The target is a PaaI family thioesterase from an Anaerolineae bacterium.

Target sequence: MTHQPIPQMTIEALNAACKNTAMEVMGIEAIAIDDEQIELHMPITNAARQPMGLMHGGINMLLAETAASMHSAYLADMTKEAPVGIEINGSHLRSARDGTVKTVGRVLRRTRSLVFHQVDIYHMESGQLLCSARVTNFFKPLPGTNSADG

Starting binder sequence: DPFDPEEAISYYRFLLIILREMLKEAKASGKGNKKDVAALRRQISRARRRMARYAGDDDPEAVRRYQ

Computed backbone of the complex, before any changes:
Amino acid sequence: MTHQPIPQMTIEALNAACKNTAMEVMGIEAIAIDDEQIELHMPITNAARQPMGLMHGGINMLLAETAASMHSAYLADMTKEAPVGIEINGSHLRSARDGTVKTVGRVLRRTRSLVFHQVDIYHMESGQLLCSARVTNFFKPLPGTNSADG
Amino acid sequence: DPFDPEEAISYYRFLLIILREMLKEAKASGKGNKKDVAALRRQISRARRRMARYAGDDDPEAVRRYQ
Repeated sequence: MTHQPIPQMTIEALNAACKNTAMEVMGIEAIAIDDEQIELHMPITNAARQPMGLMHGGINMLLAETAASMHSAYLADMTKEAPVGIEINGSHLRSARDGTVKTVGRVLRRTRSLVFHQVDIYHMESGQLLCSARVTNFFKPLPGTNSADG
Repeated sequence: DPFDPEEAISYYRFLLIILREMLKEAKASGKGNKKDVAALRRQISRARRRMARYAGDDDPEAVRRYQ
């Protein structure tokens, strides 16, 4: 049987999913997405700062995980599989106090069940690279199906 | 089943947010055809039924907690 596949996930839908989450509190917004990459923007506010007033290094990992997870969901057949983050690593290269950060997640490789992203985080005002990370997501079969109705 | 119940509910909640926004866009733009709207409605209904299975069908408060 052939059903009309659902249309491709949109930026508007991704941003709607951020409501009532940490993403909304932090001001994280998806700006652009295609089959190769995703771009997020986030203002540096007190929600992101550590006690010395700099953006917390952990926010870099939050941003990298978020970018890779959103892009993996975009790449997935979301009616059949769920992306699950299974590994993240990164290097914190520079600090930032104010302004806006840009997070760019690009596909390094996609296999049948895995997707690997390079995620780079920039301070937009200075152009400096703040963090370089890698994230791996696994495409897990959609939960709750254990019969032929799947 | 590879997901525990709370993970399953969480994924279907996320999926429903995405599908509902896409449905709104398809209906508003005039670019979505009747087939896109029908496909999205089918997947929304399917996701709701699966989520309710994990949340307990006779407990509407539980379903509300995860929407």

Every structure and binding outcome we look at is a computational prediction, not an experimental measurement.

## Trial 1

We begin on the binder's first helix with Y11H+E21V, which is predicted to boost binding. Y11 hydrogen-bonds to the target backbone at M78 and E81. Histidine keeps only the M78 bond, but also nestles against that residue. Valine at 21 stays on target A13 while letting go of A16, and binder I18 gains target L14. Removing a charge beside alanines plausibly helps, though we cannot separate the two edits. This becomes our working design.

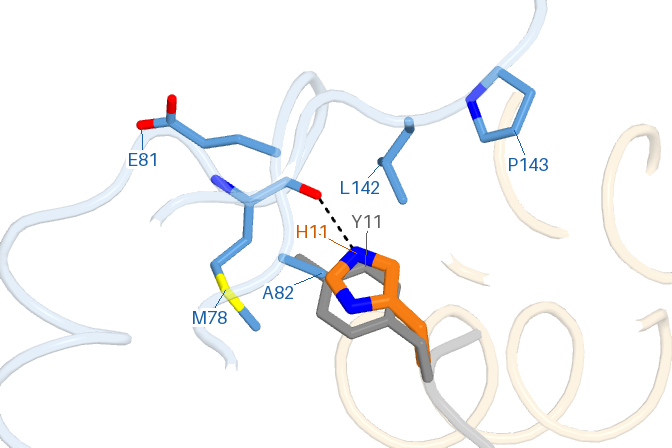
Y11H, with the old side chain in gray, the new in orange, and target M78, E81, A82 and L142 in blue. The close-ups each come from a single predicted structure, whose polar contacts are dashed; a bond that most other predictions lack is treated as absent in the text.

## Trial 2

On the second helix, R42K+Y54R is predicted to diminish binding. Position 42 loses a faint contact with target H3 and Q4, while R54 lies closer against target P143 than the tyrosine does. The cost may be indirect: binder R50 loses its hydrogen bond to the backbone of target G144, and binder R53 its salt bridge with target D149. We keep neither edit.

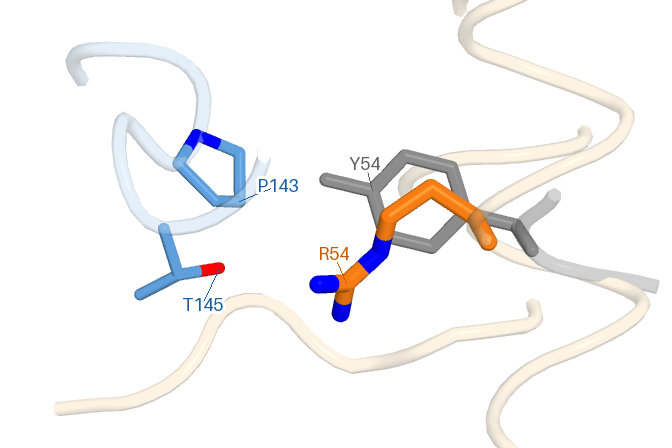
Y54R beside target P143 and T145.

## Trial 3

Next is Y12F+K35Y, a pair predicted to diminish binding. Either ring at 12 rests on target L142, but tyrosine at 35 gives up the lysine's contact with target Q4. Binder Q43 also leaves target T79, and binder R50 trades a backbone hydrogen bond at target G144 for one at T79. Either edit could drive this rearrangement, and the working design stands.

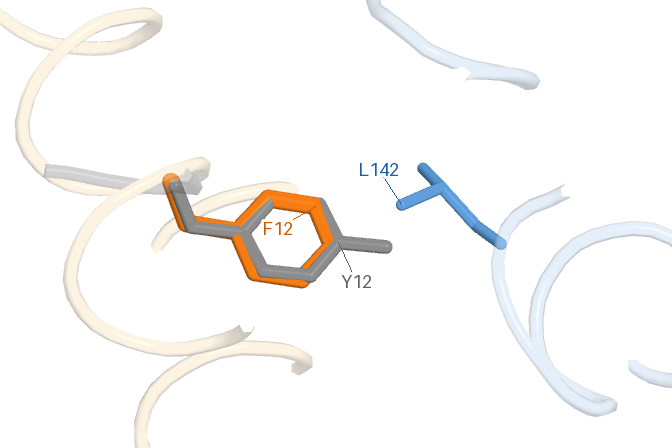
Y12F against target L142.

## Trial 4

F3N+L15I is predicted to diminish binding sharply. F3 only grazes target K140, and asparagine finds no lasting partner. L15 spans target M78 and T79, whereas isoleucine, branching nearer the backbone, reaches just M78. Contacts with target I6, P7 and L14 also slip elsewhere, suggesting that the binder sits less snugly overall. Both edits are dropped.

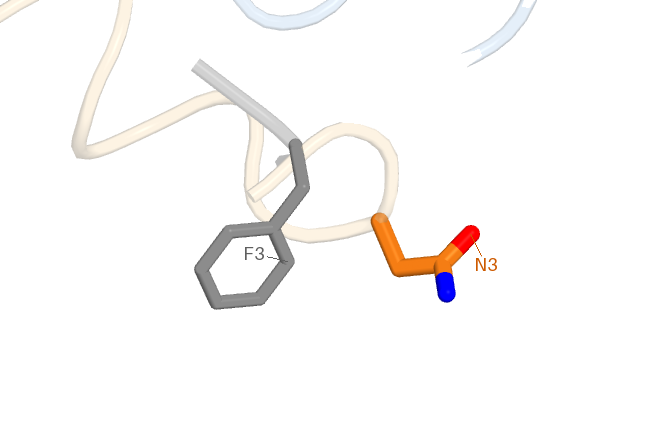
F3N, with the old binder laid onto the new pose and no target residue near enough to draw.

## Trial 5

Together, L40A+R50I+Y54F are predicted to diminish binding greatly. Alanine loses the leucine's hold on target I6 and P7. Isoleucine loses everything R50 does on the target: backbone hydrogen bonds to P143 and G144, contact with T145 and a salt bridge with D149. F54 settles onto target P143, but apparently cannot offset losses at both ends of the target chain. The working design stays.

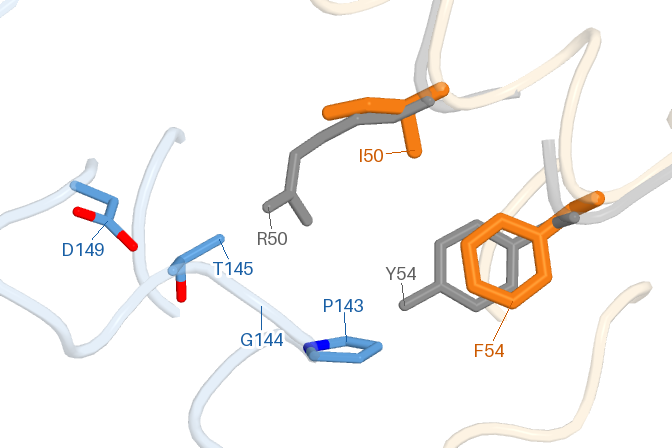
R50I+Y54F near target P143, G144, T145 and D149.

## Trial 6

With F3L+R50K, binding is predicted to stay about the same. Lysine loses the arginine's hydrogen bonds and salt bridge. Meanwhile, position 3 goes from skimming target K140 to lying against A82, K140 and L142, with a backbone hydrogen bond to target P141. A gain in the binder's loop may cancel a loss in its helix. We carry neither forward.

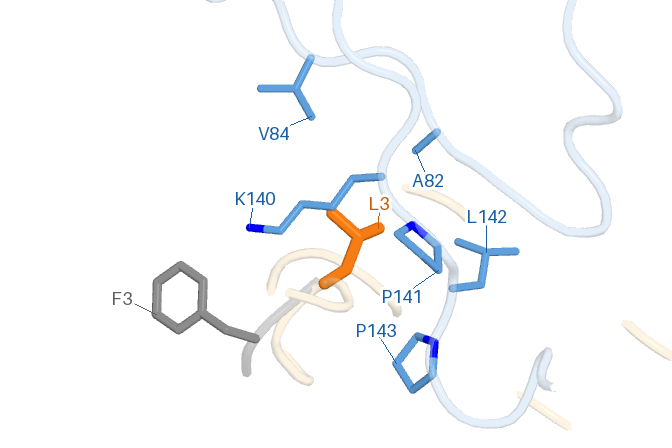
F3L among target A82, K140, P141 and L142, with the old binder laid onto the new pose.

## Trial 7

Now take V21I+R46Q, which is predicted to diminish binding substantially. Isoleucine adds target A16 to the valine's A13 contact. Glutamine loses the arginine's light contacts with target T79 and the target's C-terminal tail, and binder R50 loses its bond to target G144. These modest changes do not readily explain so large a drop. The pair is set aside.

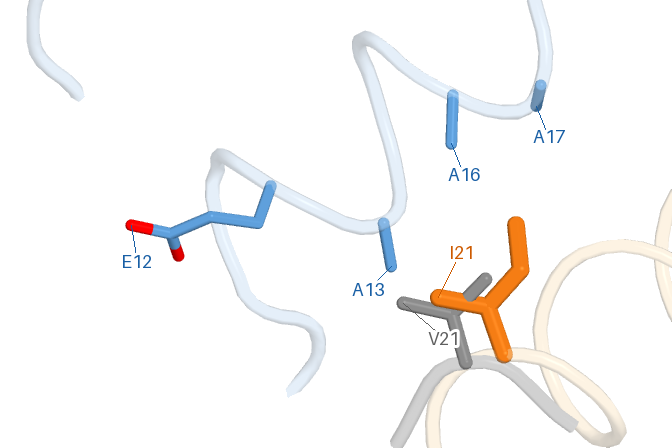
V21I facing target E12, A13, A16 and A17.

## Trial 8

The combination E25S+L40Y+R50H is predicted to diminish binding. Serine swaps the glutamate's hydrogen bond to target T10 for one to target E12, removing a close pairing of negative charges. Tyrosine at 40 keeps target I6 and P7. Histidine, however, merely brushes target G144, so losing the arginine's polar network is a plausible cause. We keep the working design.

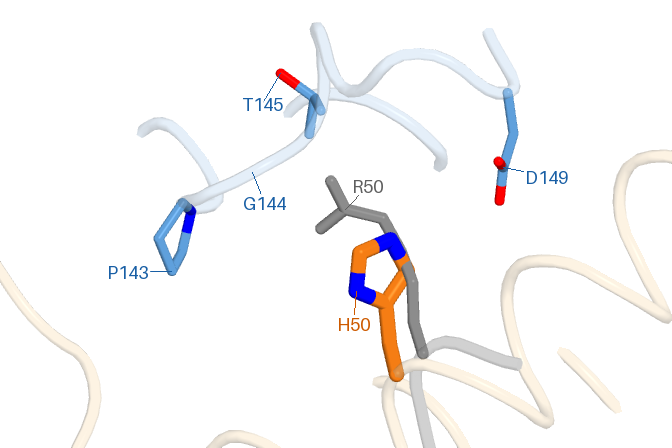
R50H alongside target P143, G144, T145 and D149.

## Trial 9

K35Q+L40M+R53K, all on the second helix, is predicted to boost binding. The edited positions do not show why: glutamine keeps target Q4, methionine keeps P7 but loses I6, and lysine gives up the salt bridge to target D149.

Elsewhere, binder F14 gains target M9, binder M22 shifts from target P7 to T10, and binder R46 hydrogen-bonds to the backbone of target T79. The benefit may come from a subtle reseating of the helices. All three edits enter the working design.

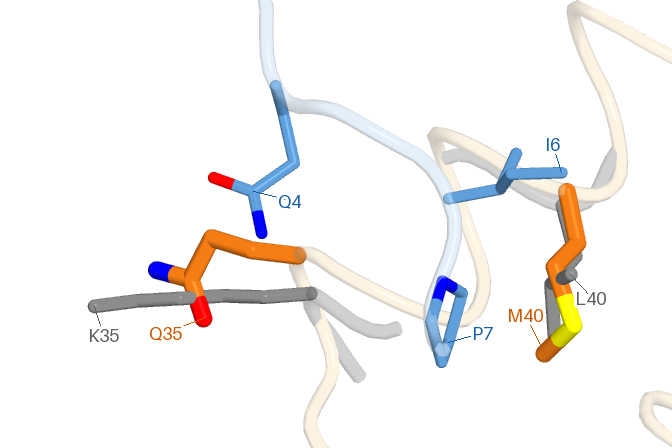
K35Q+L40M beside target Q4, I6 and P7.

## Trial 10

We turn to V21N+D36V+Q43H, predicted to diminish binding. Asparagine replaces a nonpolar group with a polar one beside target A13 and A16. Valine cannot make the hydrogen bond from binder D36 to target Q4. Histidine at 43 adds a bond to that residue's backbone, but binder Q35 loses Q4 and binder R46 loses its bond to target T79. The losses seem to dominate, and nothing is retained.

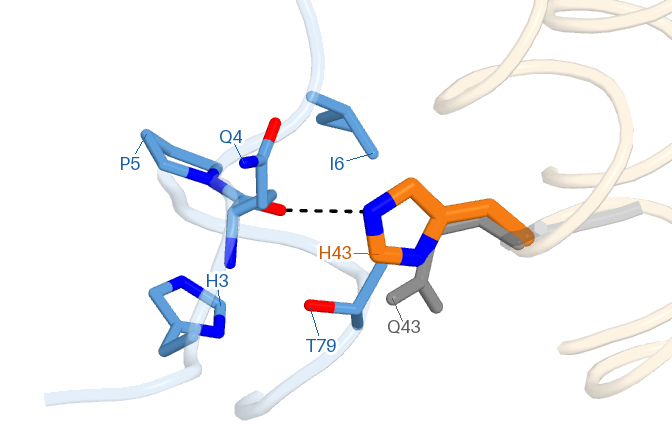
Q43H with target Q4, I6 and T79.

## Trial 11

The pair A39G+Y54K is predicted to diminish binding. Without the alanine's methyl group, position 39 leaves target Q4, and binder D36 loses its hydrogen bond there too. Glycine may also loosen the helix. Lysine at 54 forfeits the tyrosine's marginal contact with target P143. The working design is unchanged.

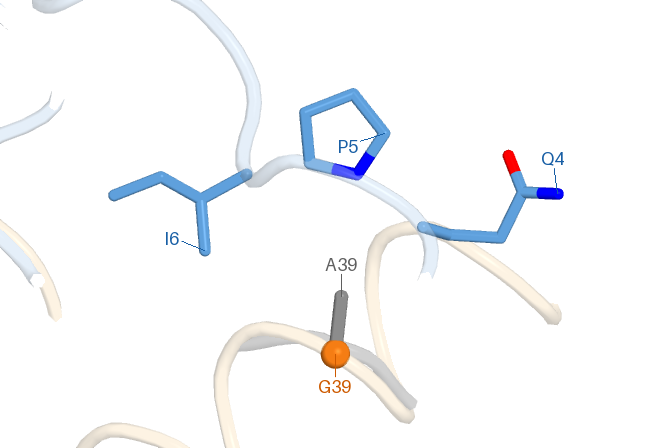
A39G near target Q4, P5 and I6.

## Trial 12

Back on the first helix, F14Y+L19I+M22L is predicted to diminish binding. On the target, tyrosine keeps A17 and M78 but loses M9, isoleucine keeps I6, and leucine adds P7 to the methionine's M9 and T10. The trouble may lie in knock-on effects, since binder I18 loses target L14, while binder Q35 and D36 lose their contact and hydrogen bond with target Q4. We discard this variant.

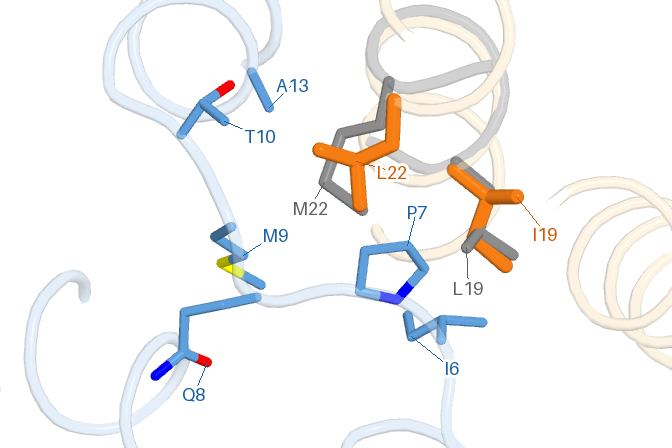
L19I+M22L among target I6, P7, M9 and T10.

## Trial 13

R42N+R46I is predicted to leave binding essentially unchanged. R42 has only a glancing contact with target Q4 to lose. R46, though, gives up both its backbone hydrogen bond to target T79 and a salt bridge with target D149. Such polar contacts may be worth little where water competes for them. The working design keeps its arginines.

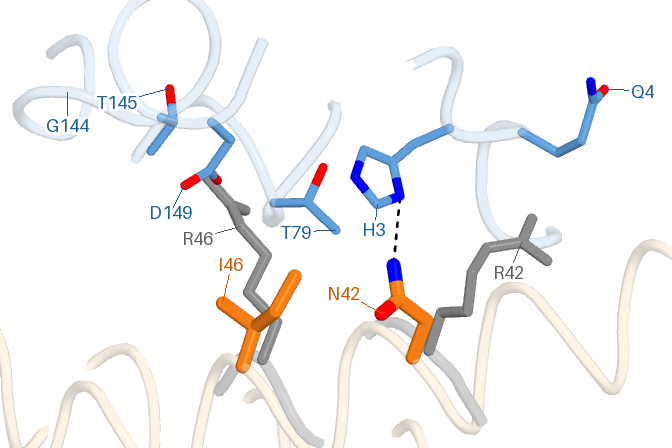
R42N+R46I with target Q4, T79 and D149.

## Trial 14

Consider Y12K+L15A+R49Q, which is predicted to diminish binding severely. The variant cannot be placed reliably on the target, so we can read only the old contacts. Binder Y12 covers target L142, binder L15 covers target M78 and T79, and binder R49 has no stable partner. Stripping two neighbouring hydrophobic contacts is the likeliest explanation. None of these edits is kept.

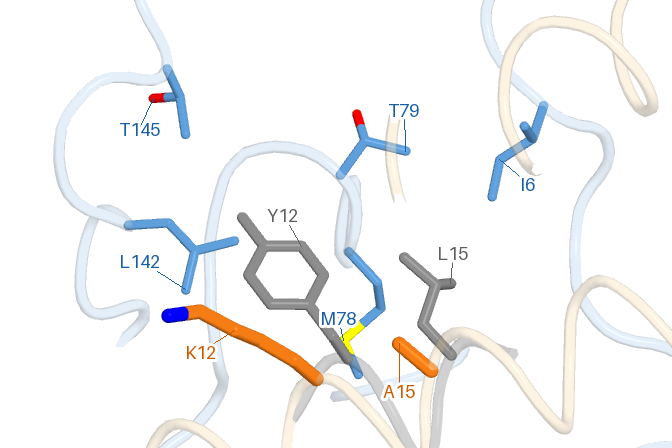
Y12K+L15A near target M78, T79 and L142, with the variant laid onto the earlier design's pose.

## Trial 15

Made together, A8L+F14Y are predicted to boost binding. Alanine at 8 has no lasting contact, whereas leucine reaches the nonpolar ring of target P143. Tyrosine at 14 again keeps target A17 and M78 and loses M9. The new proline contact is the more obvious explanation, although neither edit is tested alone. Both join the working design.

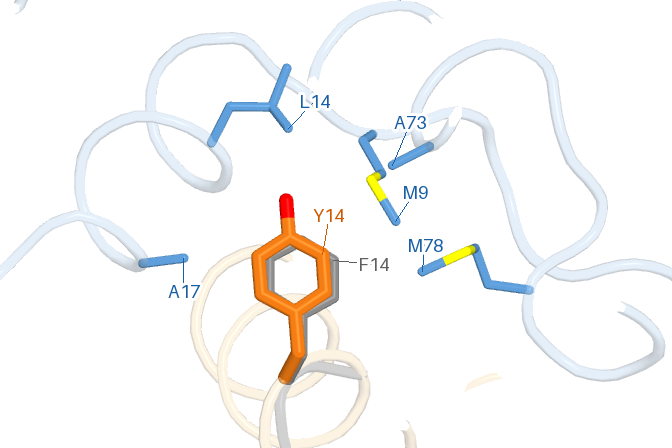
F14Y amid target M9, L14, A17, A73 and M78.

## Trial 16

I18P+E25V+Q43I is predicted to diminish binding steeply. Proline loses the isoleucine's contact with target L14 and, lacking a backbone NH, probably distorts the helix. Valine loses the glutamate's hydrogen bond to target T10. Isoleucine at 43 preserves contact with target I6 and T79, but binder L19 and M22 come away from target I6 and T10, respectively, as a disturbed helix might. These edits are left behind.

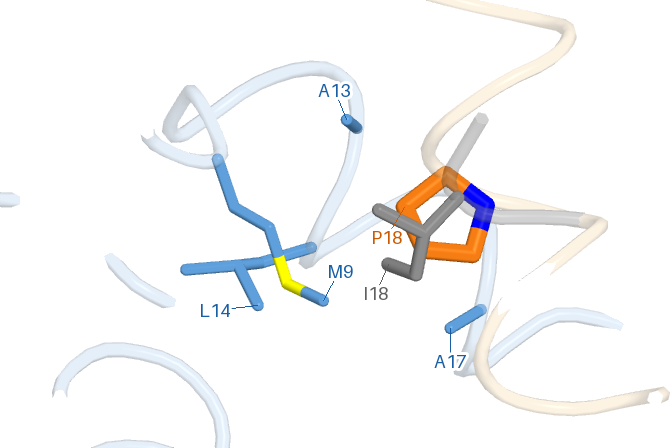
I18P facing target M9, A13, L14 and A17.

## What this target wants

The best design overall comes from trial 15. It carries A8L+Y11H+F14Y+E21V+K35Q+L40M+R53K, which together are predicted to boost binding greatly over the start.

Final binder sequence: DPFDPEELISHYRYLLIILRVMLKEAKASGKGNKQDVAAMRRQISRARRRMAKYAGDDDPEAVRRYQ

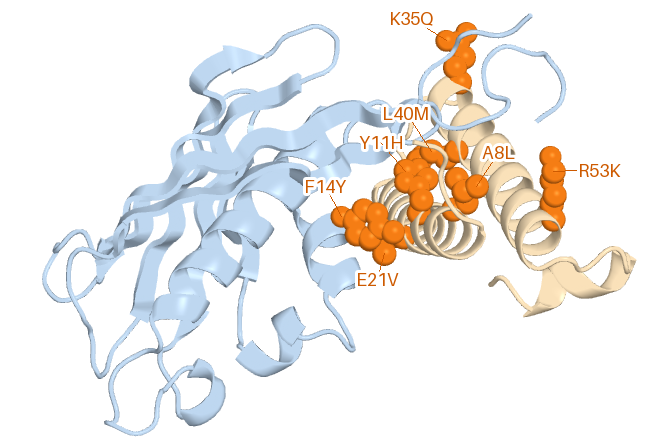
The whole final complex, with the target in pale blue, the binder in pale orange and side chains that differ from the start as orange spheres.

The predictions favor a largely nonpolar face on the binder's first helix. Its Y14, I17, I18, V21 and M22 cover the target from M9 to A17, while its L15 rests on target M78 and T79. Aromatic or aliphatic side chains at binder positions 3, 8 and 12 meet the target around L142 and P143. On the second helix, the favored arrangement has alanine at 39 against target Q4 and a sizeable nonpolar side chain at 40 against target P7.

Around these contacts, the predictions favor hydrogen-bonding side chains: binder H11 to the backbone of target M78, binder E25 to target T10, binder D36 to target Q4, and binder R50 to the backbone of the target's tail. Salt bridges from binder positions 46 and 53 appear dispensable.

They disfavor variants that put proline or glycine into the helices, shrink binder positions 15 or 40 to alanine, or remove binder R50 without a gain elsewhere. Because every trial combines edits, each of these preferences remains an inference.